Biochemist: The target is a bacterial PIN domain-containing protein, and the binder is a nanobody, numbered sequentially along its chain.

Target: MTFLLDTNLLLWSVFERMRVPPAAVELLLDPSNDFVFSVASIWEVAIKSAKHPQTFFADAAKLRSSLLSLGYLELLIASEHAIASAGLPFHHRDPFDRLLVAQAIVEDLRLLTVDGGLTAYSSLIAAV

Starting nanobody: EVQLVESGGGLVQAGGSLRLSCAASGFTSDLYTDGWYRQAPGKQRVVVASISIIDSITYSNSVKGRFTISRDNAKNTVYLQMNSLKPEDTAVYYCAKEPPLLAPRRLSEEDYWGQGTQVTVSS

Where is the site?

Structural biologist: It spans helices and loops, with hydrophobic target residues such as Val14, Phe15 and Leu70 alongside the charged Arg17 and Lys62. All structures and binding effects here are predictions, not experimental findings.

Biochemist: Take the binder swaps S56F, L101V and P104R. Ser56 hydrogen-bonds to target Phe57's backbone, Leu101 touches target Arg17, and Pro104 meets target Phe35, Gly71 and Tyr72.

Structural biologist: That candidate ranks far worse than the start. No reliable pose emerges, so contacts cannot explain why.

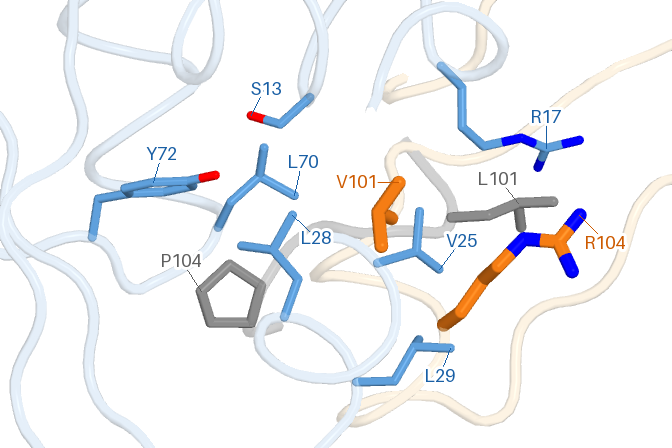
L101V and P104R near target Arg17, Leu29 and Tyr72, with old side chains gray, new ones orange and target residues blue. Only one of the repeated predictions is pictured each time, with dashes for its possible hydrogen bonds; the discussion ignores those that don't recur across predictions.

Biochemist: What about A103V, P104Q and L107K in CDR3? Besides the proline's contacts, Ala103 touches target Leu70 and Tyr72, and Leu107 shares that leucine.

Structural biologist: The modelled interaction gets much weaker, with no dependable pose. Polar replacements may disturb this hydrophobic patch, but no swap is isolated.

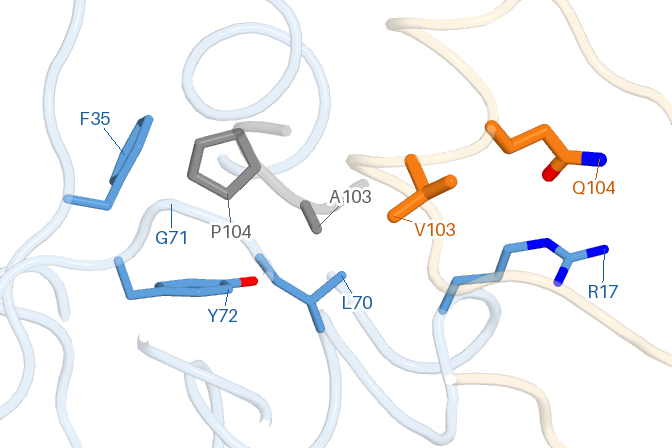
P104Q and A103V laid onto the earlier pose, near target Phe35, Leu70 and Tyr72.

Biochemist: And I53F, D55W and L101V? In CDR2, Ile53 touches target Phe15, while Asp55 meets target Phe57 and salt-bridges Lys62, close to Asp59.

Structural biologist: This ranks better and becomes the working design. Phe53 reaches target Val14, Phe15 and Ser66, Trp55 keeps target Phe57, and Val101 keeps target Arg17. Broader packing and less charge repulsion may outweigh losing the salt bridge and binder Ser56's hydrogen bond.

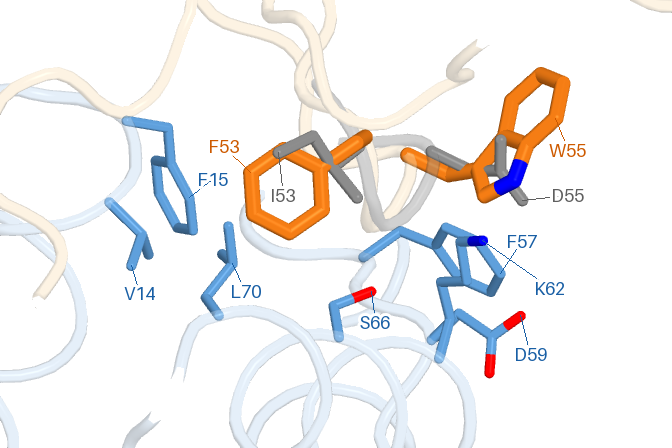
I53F and D55W near target Val14, Phe15, Phe57 and Asp59.

Biochemist: How does R105Y fare? Binder Arg105 hydrogen-bonds to the target backbone at Ser69 and Leu70, and rests against the latter.

Structural biologist: It comes out far behind in the prediction. Tyr105 touches only target Gly71, and its neighbors lose packing. Those hydrogen bonds probably anchor CDR3 in this pose.

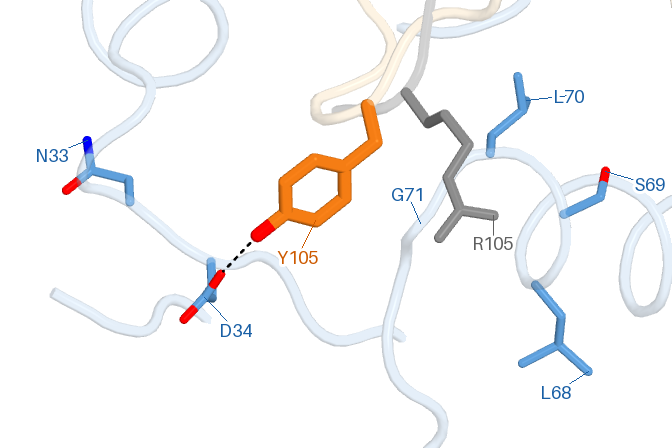
R105Y near target Ser69, Leu70 and Gly71.

Biochemist: Consider F53E, L102Y and P104Q. Phe53 covers the target's Val14 patch, Leu102 nestles among target Ser13, Arg17, Val20, Val25, Leu28 and Leu29, and Pro104 meets target Gly71 and Tyr72.

Structural biologist: It is far inferior by the score, and its placement is uncertain. Charge on a greasy patch, or crowding by tyrosine, could contribute.

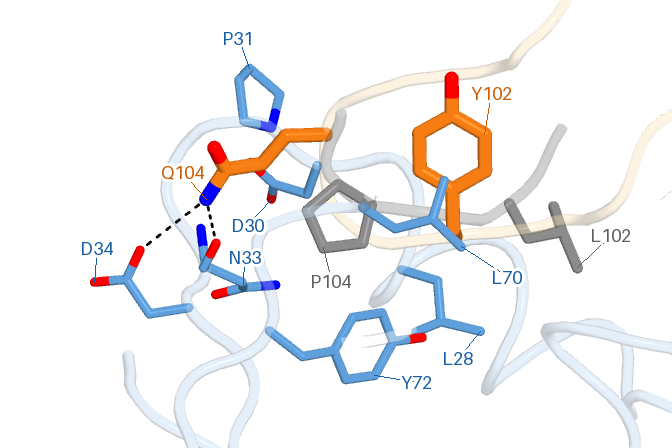
L102Y and P104Q near target Leu28, Leu70 and Tyr72.

Biochemist: What of P100V alone? Binder Pro100 lies against target Val14 and Leu70.

Structural biologist: It is predicted to weaken binding greatly. Val100 keeps only Val14, and binder Leu102 loses target Leu28. Proline's rigid ring may hold the loop in shape.

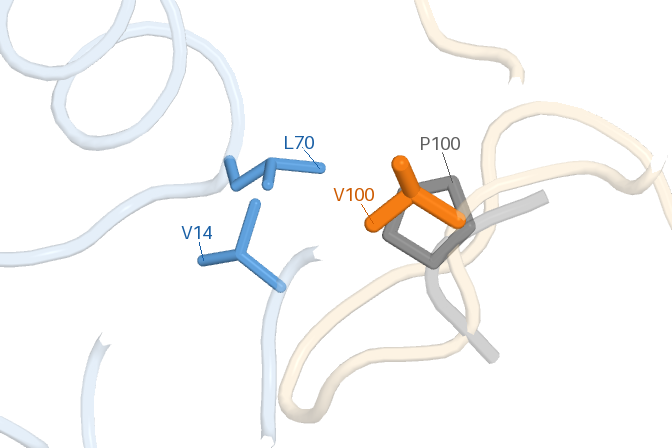
P100V near target Val14 and Leu70.

Biochemist: And V101K with R106F? Val101 contacts target Arg17, while Arg106 grazes target Leu28 and Leu29.

Structural biologist: The pair ranks far worse. Phe106 settles against Leu29, but Lys101 puts a positive charge beside Arg17, which loses its salt bridge to binder Asp111. Repulsion is a plausible cause.

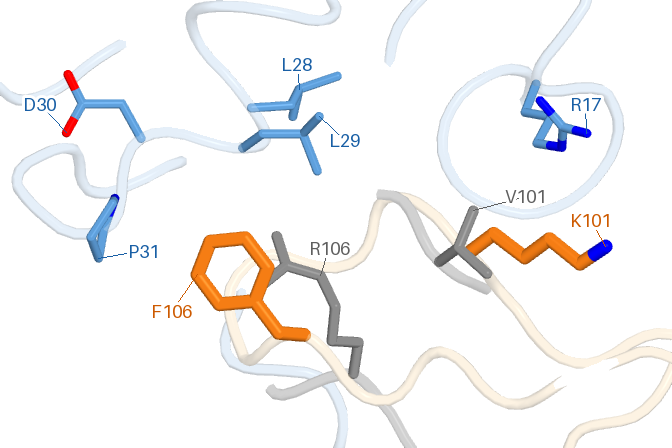
V101K and R106F near target Arg17, Leu28 and Leu29.

Biochemist: What does S56F do by itself? Binder Ser56 now just brushes target Phe15 and Phe57.

Structural biologist: The modelled interaction gets stronger, and the swap joins the working design. The new ring meets the target's Phe15 and Phe56, although binder Phe53 lets go of Phe15. An aromatic side chain seems to suit this aromatic surface.

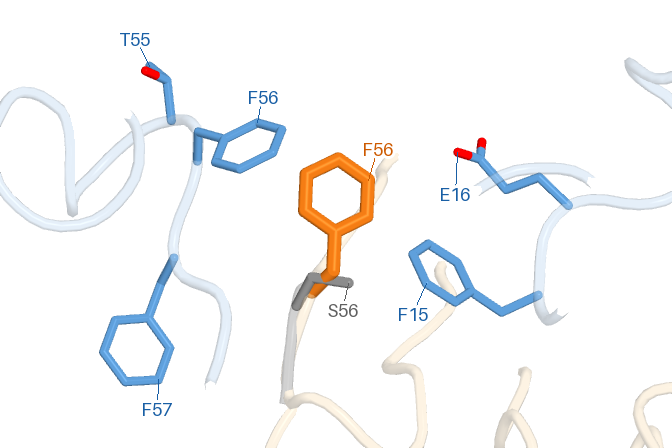
S56F near target Phe15, Phe56 and Phe57.

Biochemist: Take L102I, P104G and D111I. Leu102 sits in the target's Val25 patch, Pro104 touches target Gly71 and Tyr72, and Asp111 pairs with target Arg17.

Structural biologist: That falls far behind in the prediction. Ile102 moves to target Leu70 and Tyr72, Gly104 makes no lasting contact, and the salt bridge disappears. CDR3 apparently rearranges unfavorably.

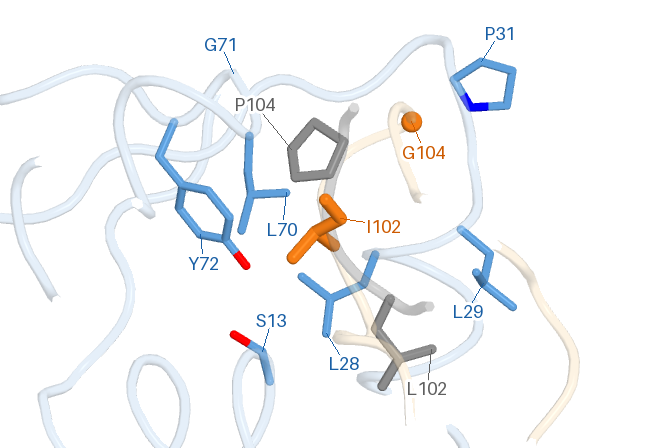
L102I and P104G near target Leu28, Leu70 and Tyr72.

Biochemist: How about I54L with R105G? Ile54 fits among target Phe15, Ala58, Lys62 and Leu63 and bonds to Asp59's backbone. Arg105 holds target Ser69 through Gly71.

Structural biologist: Predicted binding is much weaker, without a trustworthy pose. Both swaps alter well-connected positions, so either could be responsible.

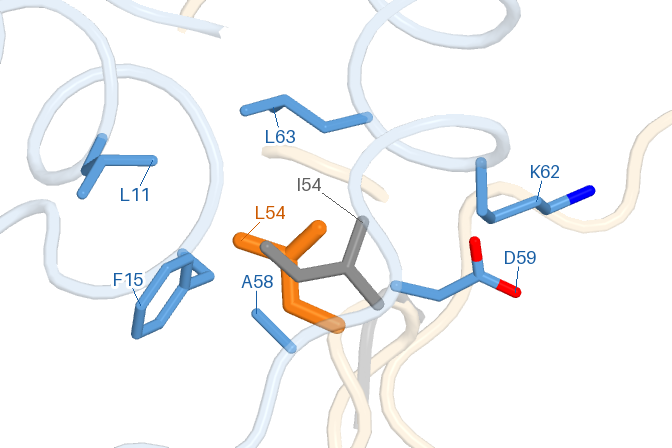
I54L near target Phe15, Ala58, Lys62 and Leu63.

Biochemist: And T33Q with T58N? Thr33 in CDR1 skims target Phe15, and Thr58 in CDR2 skims target Glu16.

Structural biologist: This candidate ranks far worse and cannot be placed reliably. Such light contacts do not explain the drop.

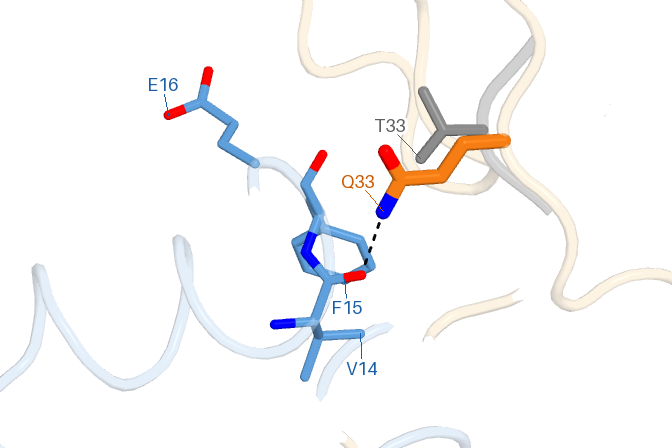
T33Q near target Val14, Phe15 and Glu16.

Biochemist: What about P99V with P104R? Pro99 hardly reaches target Arg17, and Pro104 still lies on target Gly71 and Tyr72.

Structural biologist: It comes out ahead in the prediction and becomes the working design. The pose shifts: Val99's backbone hydrogen-bonds to Arg17, and Arg104 contacts target Leu29 despite lying near Arg17's like charge. Binder Thr33 gains a hydrogen bond to target Val14's backbone. Since P104R also appears in a candidate that ranks far worse, its effect probably depends on context.

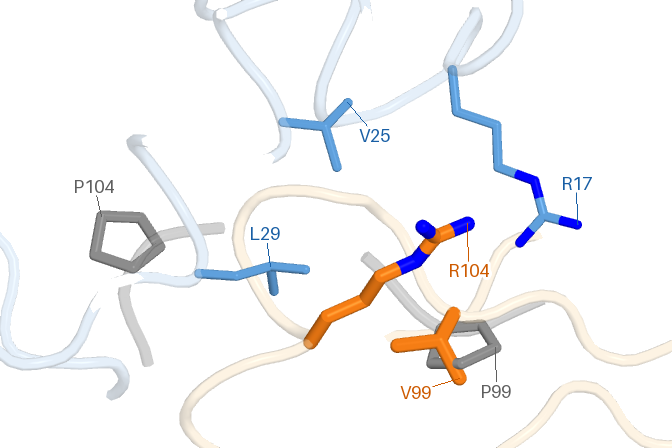
P104R and P99V near target Arg17, Val25 and Leu29, with the old binder laid onto the new pose.

Biochemist: Consider L31F, V101I and R105K. Leu31 touches target Leu70, and Val101 now meets target Ser13, Arg17, Val25 and Leu28. Arg105 lies on target Leu29 and Pro31, bonding to the backbone of Asp30 and Asn33.

Structural biologist: It is inferior by the score. Phe31 adds target Ser66, Ile101 trades target Val25 for Val20, and Lys105 loses Pro31 but bonds to Leu28's backbone. The extra bulk at 31 or 101 may fit less well, though the contacts leave that open.

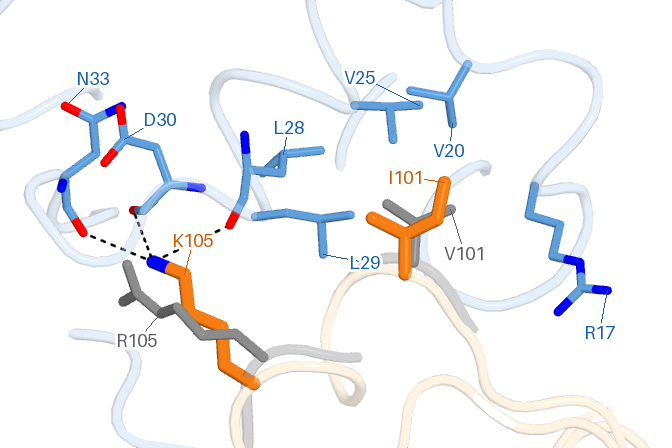
V101I and R105K near target Arg17, Val20, Leu28 and Asn33.

Biochemist: And W55G with T58S? Trp55 rests on target Phe57 and Asp59, while binder Thr58 has no consistent partner.

Structural biologist: The ranking is about level, and the working design stays. Gly55 scarcely reaches Phe57 and Ser58 remains unengaged, suggesting that the tryptophan's packing adds little here.

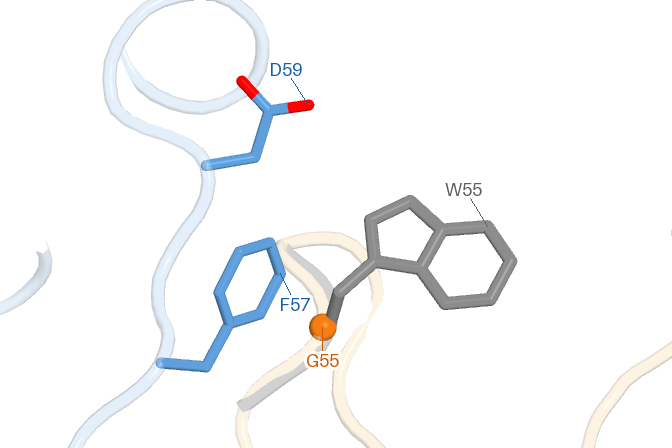
W55G near target Phe57 and Asp59.

Biochemist: What about R105K alone, where arginine holds target Leu29, Asp30, Pro31 and Asn33?

Structural biologist: Predicted binding is essentially unchanged, so arginine stays. Lysine keeps both backbone hydrogen bonds, adds one to target Leu28 and loses Pro31. That points to L31F, V101I or the combination as the trouble in the earlier triple swap.

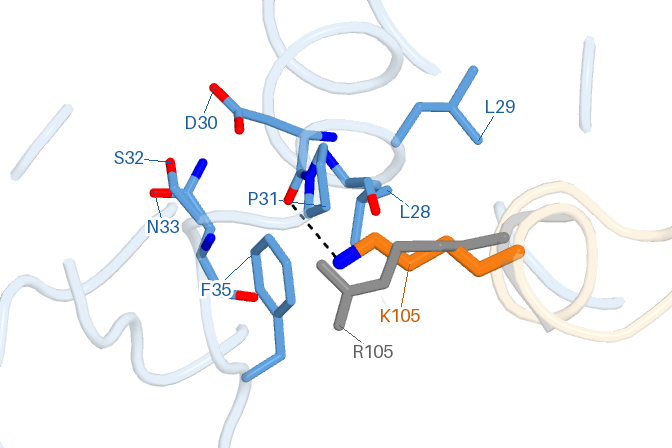
R105K near target Leu28, Leu29, Asp30 and Asn33.

Biochemist: How do F53M and R106P fare? Phe53 contacts target Val14, Lys62 and Ser66, and Arg106 leans on target Leu70.

Structural biologist: They rank far worse. Met53 retains only Val14, Pro106 has no stable contact, and binder Thr33 loses its hydrogen bond. Reduced packing and a constrained backbone may both matter.

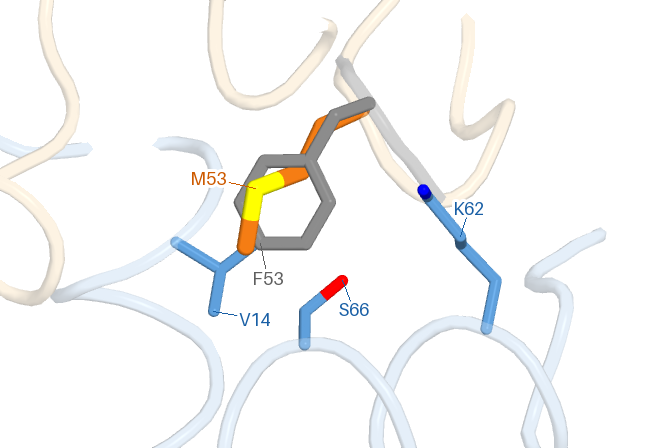
F53M near target Val14, Lys62 and Ser66.

Biochemist: Which design is best overall?

Structural biologist: The one carrying I53F, D55W, S56F, P99V, L101V and P104R. It ranks far better than the start, with a confidently predicted interface.

Its sequence: EVQLVESGGGLVQAGGSLRLSCAASGFTSDLYTDGWYRQAPGKQRVVVASISFIWFITYSNSVKGRFTISRDNAKNTVYLQMNSLKPEDTAVYYCAKEVPVLARRRLSEEDYWGQGTQVTVSS

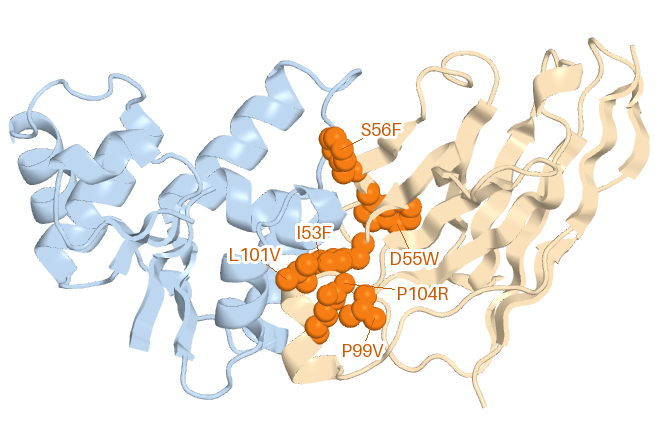
The final complex, with the target pale blue, the binder pale orange and side chains that differ from the start as orange spheres.

Biochemist: So what does this target want from a binder?

Structural biologist: The predictions favor a hydrophobic CDR2, with Phe53, Ile54 and Phe56 covering the target surface around Val14, Phe15 and Lys62. Only the gain from binder Phe56 is isolated, and position 55 seems to need no large side chain.

In CDR3 they favor proline at 100, compact hydrophobic Val101 and Leu102 bonding backbone to backbone with target Ser13, and acidic Glu98 and Asp111 pairing with target Arg17. Binder Val99 and Arg104 are favored together, and position 105 suits a long hydrogen-bond donor, arginine or lysine.

They disfavor valine at 100 and tyrosine at 105, at least in the earlier pose. Less certainly, because the swaps come in groups, they argue against charge at 53 or 101, extra bulk at 31 and 101 together, and losing the acid at 111.